The nanobody covered a mixed surface on a Rhodococcus nucleotidyltransferase, where helices, loops and short stretches of strand placed hydrophobic and aromatic side chains among several acidic ones. All structures and binding effects here were computed rather than measured, so read them as predictions.

Target sequence: MDKSLLRFKSFCEEVLSICDEVGVTPIIYGSLAVRHYTGDESIPVNDLDFLVPDACLGSVLAILNDREIEHSFDSEWRSLILLKGGSKIELDSIELYHPGEHHFDCFDFFGLSLKVIGLTALKAVYDEAAFNDPENPSYKKKCDILRDVPESHLGVVDGPPAAG

Starting nanobody: QVQLAESGGGLVQPGGSLRLSCSASGGDEEIALMGWYRQAPGKQRELVASIFVFGETITNYADSVKGRFTISRDNVEKRVYLEMNNLKPEDTAVYYCNAKIRLGQYWGQGTQVTVSS

Co-folded model of the target and the binder:
Amino acid sequence: MDKSLLRFKSFCEEVLSICDEVGVTPIIYGSLAVRHYTGDESIPVNDLDFLVPDACLGSVLAILNDREIEHSFDSEWRSLILLKGGSKIELDSIELYHPGEHHFDCFDFFGLSLKVIGLTALKAVYDEAAFNDPENPSYKKKCDILRDVPESHLGVVDGPPAAG
Amino acid sequence: QVQLAESGGGLVQPGGSLRLSCSASGGDEEIALMGWYRQAPGKQRELVASIFVFGETITNYADSVKGRFTISRDNVEKRVYLEMNNLKPEDTAVYYCNAKIRLGQYWGQGTQVTVSS
């Protein structure tokens, strides 16, 4: 595990606790999930991106208003952005960002057990992103390196969908 | 891939009304978030209204159109509507249908709305 990501541990733990208060287990996706499946540490991880049910965004927002966590809600993209100590964590609507059936894996993040989006779903996310924005070199790179990850034997442990 | 087609634009007098329609085709996934953006000459494209449908319906409106515009959606036909009432000259713009899914978004070709002064 790239030790530079340790800067997220305390903030991530706090976010997991808030999600637990509203009865949801968030699902990591984005660049951290790409690193999980590919093992490619050249993929930058500048923030942590989580999927949560859209219905919980309001409840999480209410809790954040009672805490010392800087936050903002992007209503155009149904995304709740949290900032602490120069680090960013996003909570994104699962219904917008990953519609349909959900499968996931789990991995260790500095002693925290994180749920992660399934490999098939992660491939679909970046296939869509690369198609929609073909000039984005980051989307293209992630799409390309994910395509080469075999689903039968490398890191594909699909579990039940996230419980609300 | 999702394709969007708008209709219903035109020329109208101040105080008048128009109804925009947008149909979505293609893609195999339900699209939870659709909306309307507009772009006036020399200005950036801005959100006018959006509609999110999953169990509950959630609408969002720009402050400048609240109380005058109404967004609605027919999920069976994958169609979104914008009812525009009490139109003002500052509503003159090209109106674009938008759909968001995963990390992507899709745009229609745009329909011109002109409110004569």

Numbering runs sequentially along each chain, not by an antibody scheme, and every mutation was in the binder. At the start, CDR1 and CDR2 sat against target D54, R78, E95 and L96, while CDR3 stretched from target W77 to the helix carrying V125, E128 and N132. The framework also met target S75, E76 and F131.

## Candidate 1

Two CDR1 mutations came first: A to Y at position 32 and L to M at position 33. The alanine had grazed target E95, and the leucine had rested on target L96.

The prediction put this pair far behind the starting design, which stayed the current lead. No reliable binding pose emerged. Tyrosine may have been too bulky so close to the target, but its effect could not be separated from the methionine's.

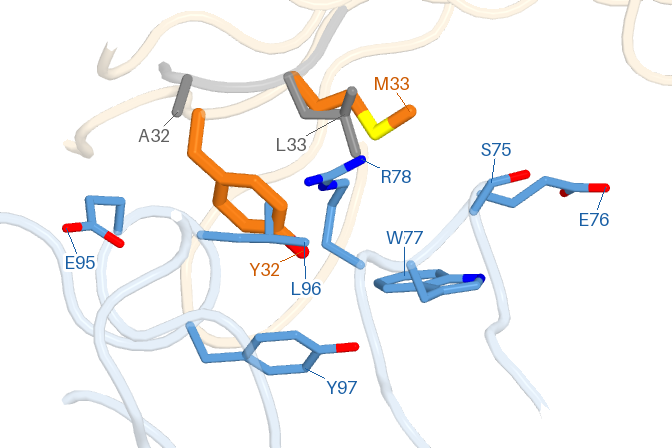
Binder Y32 and M33 are overlaid on the earlier pose near target E95 and L96, with old side chains gray, new ones orange and target residues blue. Throughout, dashed lines are the polar contacts of just the one model drawn; the text goes by what most predictions agree on, which may be fewer bonds.

## Candidate 2

F to A at position 52 in CDR2 was paired with K to V at position 100 in CDR3. The phenylalanine had covered target D54, R78 and E95, and the lysine had lain against target E76 and W77.

Predicted binding was much weaker, and the nanobody found no dependable placement. Both mutations shortened side chains at the interface, so lost packing was a plausible cause.

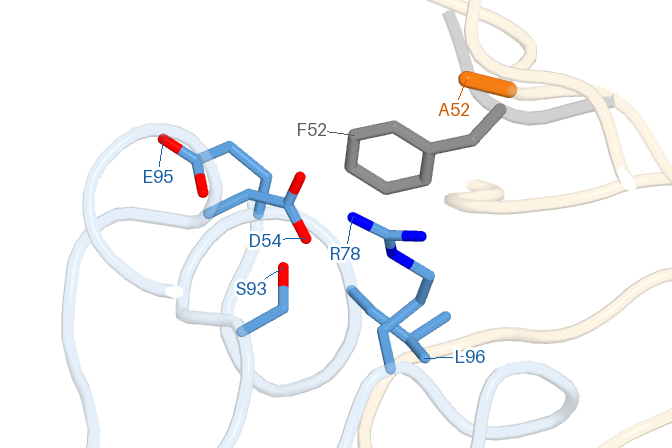
F to A at position 52 is overlaid on the earlier pose beside target D54, R78 and E95.

## Candidate 3

This candidate combined L to Q at position 33 with Y to M at position 106 in CDR3. The leucine had touched target L96, while the tyrosine had hydrogen-bonded to target E128 and leaned on both E128 and F131.

For this binder, the pair severely hindered modelled binding, leaving no trustworthy pose. Glutamine made a hydrophobic position polar and methionine lacked the tyrosine's ring and hydroxyl, so either could have been responsible.

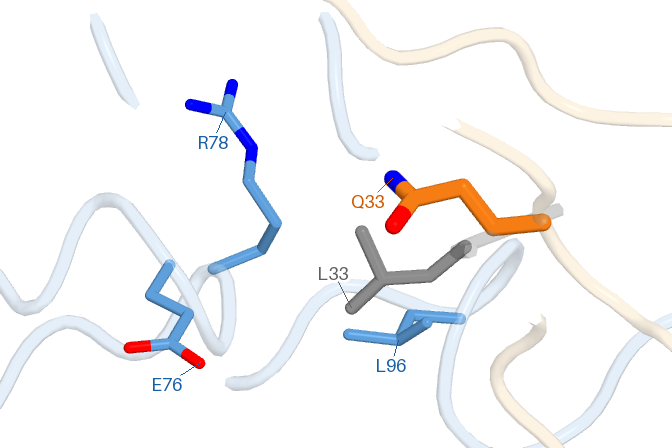
L to Q at position 33 is shown with target E76, R78 and L96.

## Candidate 4

Both mutations were in CDR3: K to V at position 100 and R to A at position 102. The lysine had contacted target E76 and W77. The arginine had lain along target A124, V125 and E128, with a salt bridge to E128 and a backbone hydrogen bond to L96.

The predicted outcome was a large loss of affinity. There was no convincing complex to inspect, though alanine presumably could not reach across the helix as arginine had. The valine may have added to the damage.

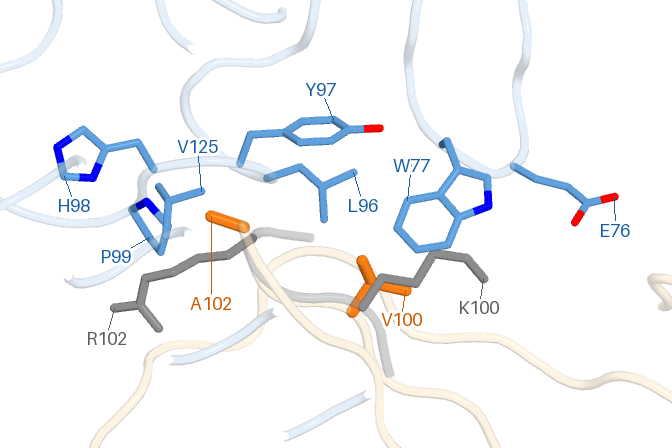
K to V at position 100 and R to A at position 102 are overlaid on the earlier pose near target E76, W77 and V125.

## Candidate 5

Consider A to G at position 32 alone, which removed a methyl group from the CDR1 residue that had brushed target E95.

Relative to the current lead, computed affinity was raised, and this candidate took its place. The glycine lightly touched target E95, L96 and P99. Binder F52 and K100 both gained packing against target L96 while losing it against R78 and E76, respectively, and binder F54 left target E95. A smaller, more flexible residue probably let the loops settle around target L96.

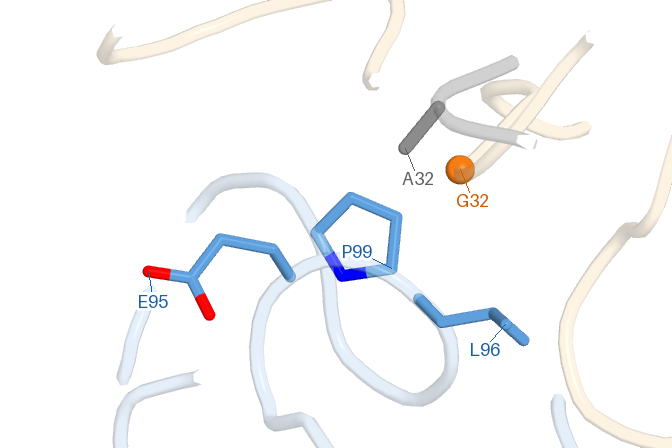
A to G at position 32 is shown with target E95, L96 and P99.

## Candidate 6

Next came F to W at position 52 and Y to L at position 106. In the current lead, the phenylalanine sat on target D54, E95 and L96, and the tyrosine engaged target E128 and F131.

What the pair did to predicted binding was weaken it sharply. With no credible pose, the cause stayed uncertain: tryptophan may have been a poor fit, and leucine could not keep the hydrogen bond to target E128.

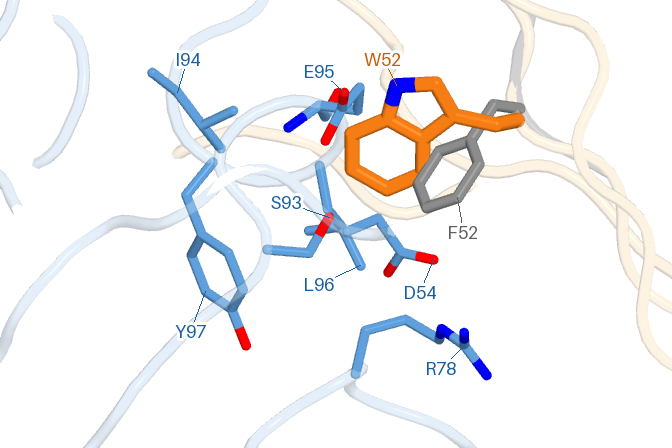
F to W at position 52 is overlaid on the earlier pose among target D54, R78, E95 and L96.

## Candidate 7

A single mutation, L to V at position 33, shortened the CDR1 side chain resting on target L96.

This candidate was expected to come out behind the current lead and was dropped. Valine still reached target L96, but other contacts moved: binder F52 regained target R78, and binder R102 traded packing on target E128 for Y97. Leucine's extra reach likely suited this spot better than a beta-branched side chain.

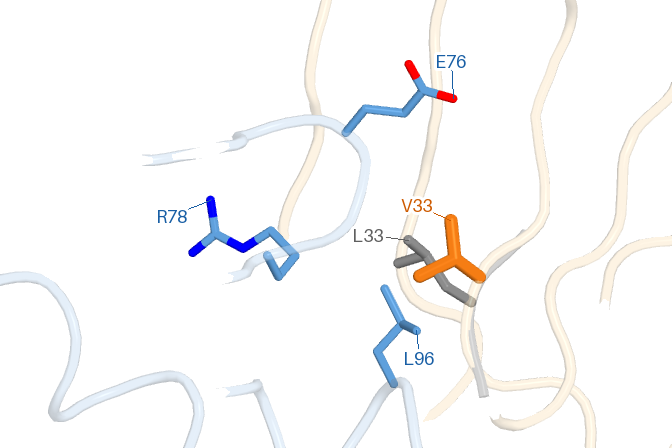
L to V at position 33 is shown beside target E76, R78 and L96.

## Candidate 8

E to Y at position 29 in CDR1 accompanied F to N at position 52. The glutamate had made no lasting contact, whereas the phenylalanine had spanned target D54, E95 and L96.

Computed binding afterward was far weaker, with no well-defined pose. Replacing a broad ring with a small polar amide was the likelier cause, although the mutation at position 29 could not be cleared.

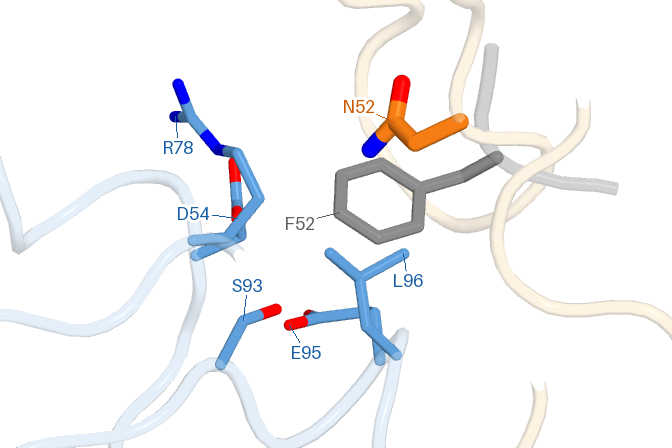
F to N at position 52 is shown with target D54, R78, E95 and L96.

## Candidate 9

Here the mutations were D to T at position 28 in CDR1 and R to L at position 102. The aspartate had no steady partner. In the current lead, the arginine lay against target A124, V125 and E128.

The pair helped predicted binding and joined G32 in the current lead. Leucine kept those contacts and added target Y97, while threonine found no regular partner and binder Y37 lost its hydrogen bond to target E76. This suggested that the patch rewarded hydrophobic packing more than positive charge, though removing an aspartate from a binder facing an acidic surface may also have helped.

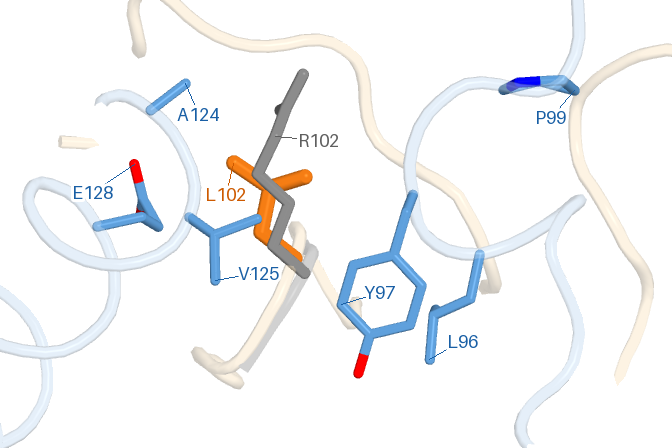
R to L at position 102 is shown among target Y97, A124, V125 and E128.

## Candidate 10

F to L at position 52 was combined with L to D at position 102. The phenylalanine by now touched target D54, R78, S93, E95 and L96, and the leucine touched target Y97, A124, V125 and E128.

The prediction was a steep loss of affinity, and the binder could not be placed reliably. Aspartate would have put negative charge beside hydrophobic residues and target E128, while losing the ring at position 52 may have cost packing.

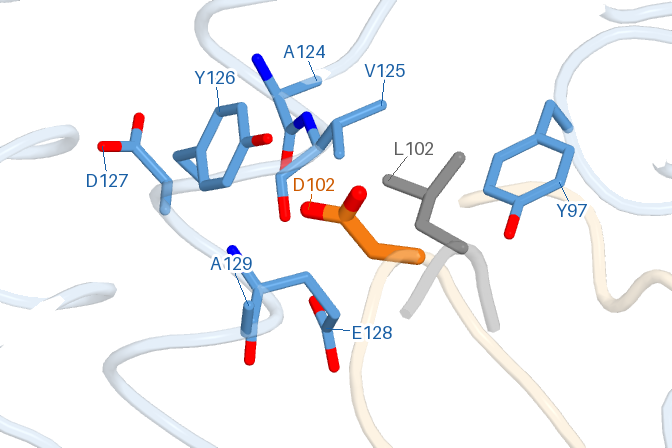
L to D at position 102 is overlaid on the earlier pose near target Y97, V125 and E128.

## Candidate 11

Take K to V at position 100 together with Q to Y at position 105. Both original CDR3 residues had pressed against target W77, and the glutamine also had a backbone hydrogen bond with target N132.

Against the current lead, modelled affinity was greatly lowered, and no clear pose remained. Every candidate carrying V100 had fared badly, hinting that target W77 preferred lysine's long chain, but valine was never tried alone.

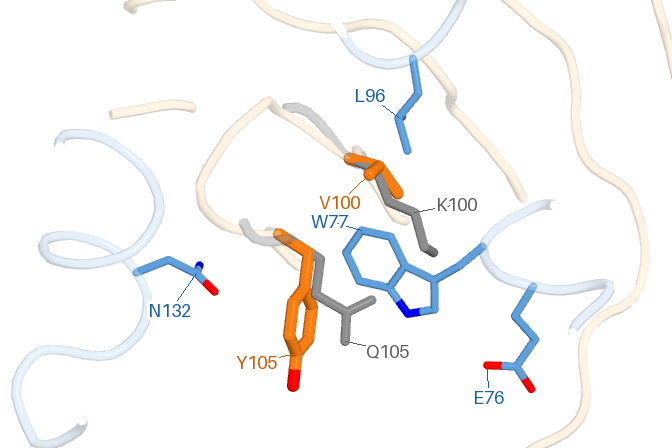
K to V at position 100 and Q to Y at position 105 are overlaid on the earlier pose near target W77 and N132.

## Candidate 12

Neighbours changed together: Q to N at position 105 and Y to R at position 106. The glutamine had contacted target W77 and N132. The tyrosine had hydrogen-bonded to target E128 and covered E128, F131 and N132.

The computed effect was to weaken binding greatly. Yet asparagine kept the glutamine's contacts, and arginine made a salt bridge with target E128, a hydrogen bond to N132 and a contact with F131. Binder Y37 and K100 also gained polar interactions with target E76.

These contacts did not readily explain the result. Packing lost elsewhere may have mattered, since binder L47, F54 and L103 came away from target E76, P99 and Y126, respectively.

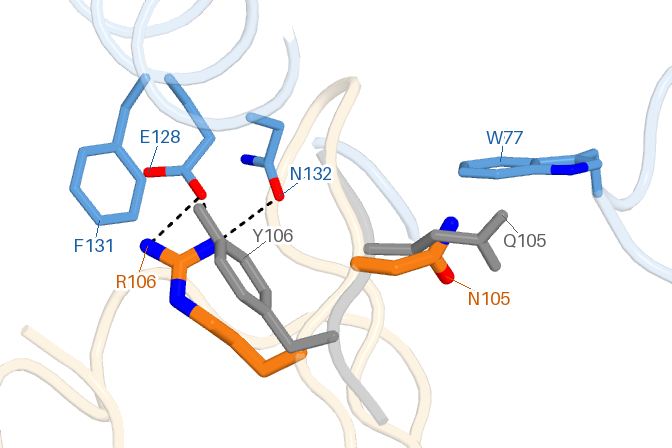
Q to N at position 105 and Y to R at position 106 are shown with target W77, E128, F131 and N132.

## Candidate 13

This candidate carried L to F at position 33 and Q to T at position 105. The leucine had sat on target L96, and the glutamine had bridged target W77 and N132.

It was predicted to finish well behind the current lead and gave no dependable complex. The ring may have fitted poorly where leucine had been, or the branched threonine may have disturbed CDR3.

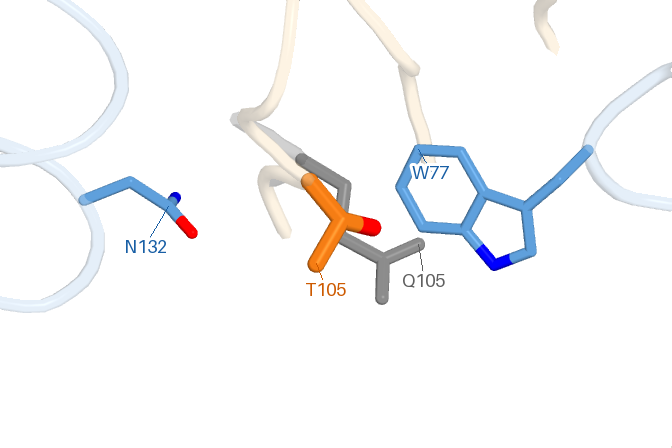
Q to T at position 105 is shown beside target W77 and N132.

## Candidate 14

I to N at position 58 in CDR2 came with Y to L at position 106. The isoleucine had leaned on target D54, and the tyrosine on target E128, F131 and N132.

Modelled binding was much weaker, and the pose shifted. Asparagine only skimmed target D54, and leucine retained just N132. Binder L102 lost target A124 and E128, while binder L103 exchanged target Y97 for Y139. Loosening two separate parts of the interface probably let the nanobody slide.

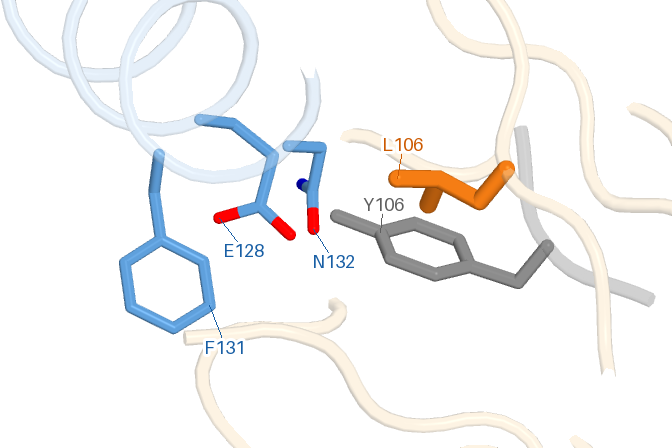
Y to L at position 106 is shown with target E128, F131 and N132.

## Candidate 15

Within CDR3, I to S at position 101 was paired with G to A at position 104. The isoleucine had rested against target E128, and the glycine had made only glancing contact with target W77, E128 and N132.

For this binder, the mutations helped computed binding, and both entered the current lead. Serine hydrogen-bonded to target E128, and alanine packed against E128 and N132. Binder L102 moved from target A124 and E128 to Y29 and L51, binder L103 lost target Y97, and binder Y37 recovered its hydrogen bond to target E76.

A hydroxyl plausibly suited the carboxylate better than a hydrocarbon did, and the added methyl may have filled a gap. Neither mutation could take the credit alone.

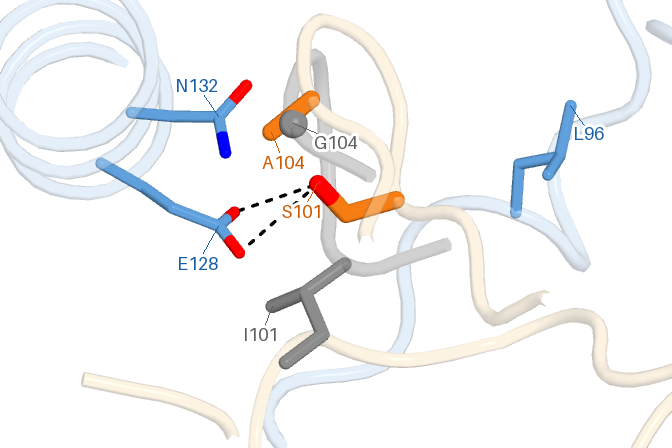
I to S at position 101 and G to A at position 104 are shown with target L96, E128 and N132.

## Candidate 16

The mutations were L to Y at position 102 and L to T at position 103. The first leucine had nestled against target Y29, L51 and V125, and the second against target V125, Y126, A129 and Y139.

The predicted result was a large loss of affinity, so the current lead stood. Tyrosine lay on target Y97 and E128 instead, while threonine kept A129 and hydrogen-bonded to N132. Binder Q1 and F52 also lost contacts, though binder N60 gained target R78. The new interactions apparently could not replace the leucines' hydrophobic packing.

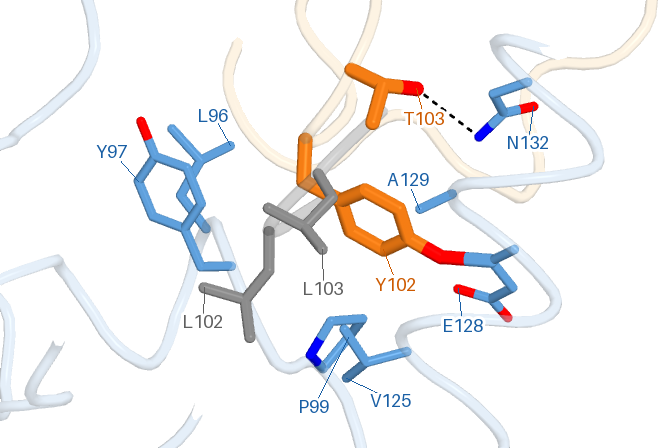
L to Y at position 102 and L to T at position 103 are shown with target Y97, V125, E128, A129 and N132.

## What the predictions favored

The best design overall carried T28, G32, S101, L102 and A104. It was predicted to bind far better than the start, with a confidently modelled interface.

Final nanobody: QVQLAESGGGLVQPGGSLRLSCSASGGTEEIGLMGWYRQAPGKQRELVASIFVFGETITNYADSVKGRFTISRDNVEKRVYLEMNNLKPEDTAVYYCNAKSLLAQYWGQGTQVTVSS

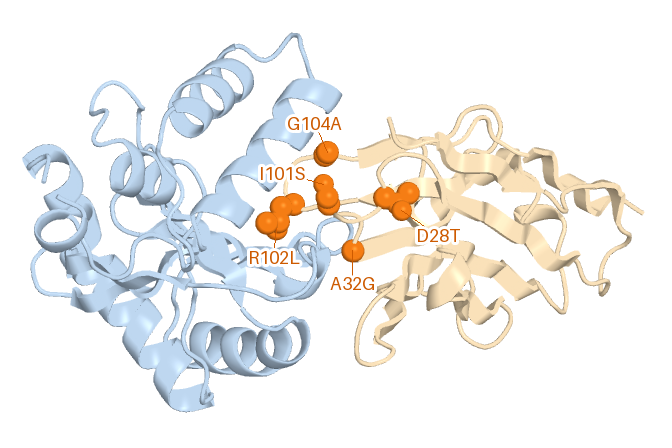
The whole final complex is shown with the target pale blue, the binder pale orange and the side chains that differ from the start as orange spheres.

The predictions favored a CDR3 with leucines at positions 102 and 103, covering the hydrophobic patch around target Y29, L51, V125 and Y126. Beside it, target E128 took hydrogen bonds from binder S101 and Y106, with a small alanine at position 104 packed close by. The best design needed no salt bridge there, although binder E30 remained near that like charge.

Around target L96, the preferred binder residues were glycine at 32 and leucine at 33, the only choices tested through single mutations, along with phenylalanine at 52. Binder K100 and Q105 lay against target W77, binder I58 met target D54, and framework Y37, L47 and N60 held the target loop at S75 and E76.

The predictions disfavored shortening binder L33, placing aspartate at 102 or threonine at 103, and replacing binder F52, K100, Q105 or Y106. Apart from the first, those warnings rested on paired mutations. Where a candidate gave up hydrophobic packing at the CDR3 leucines and gained mainly polar contacts in return, predicted binding suffered.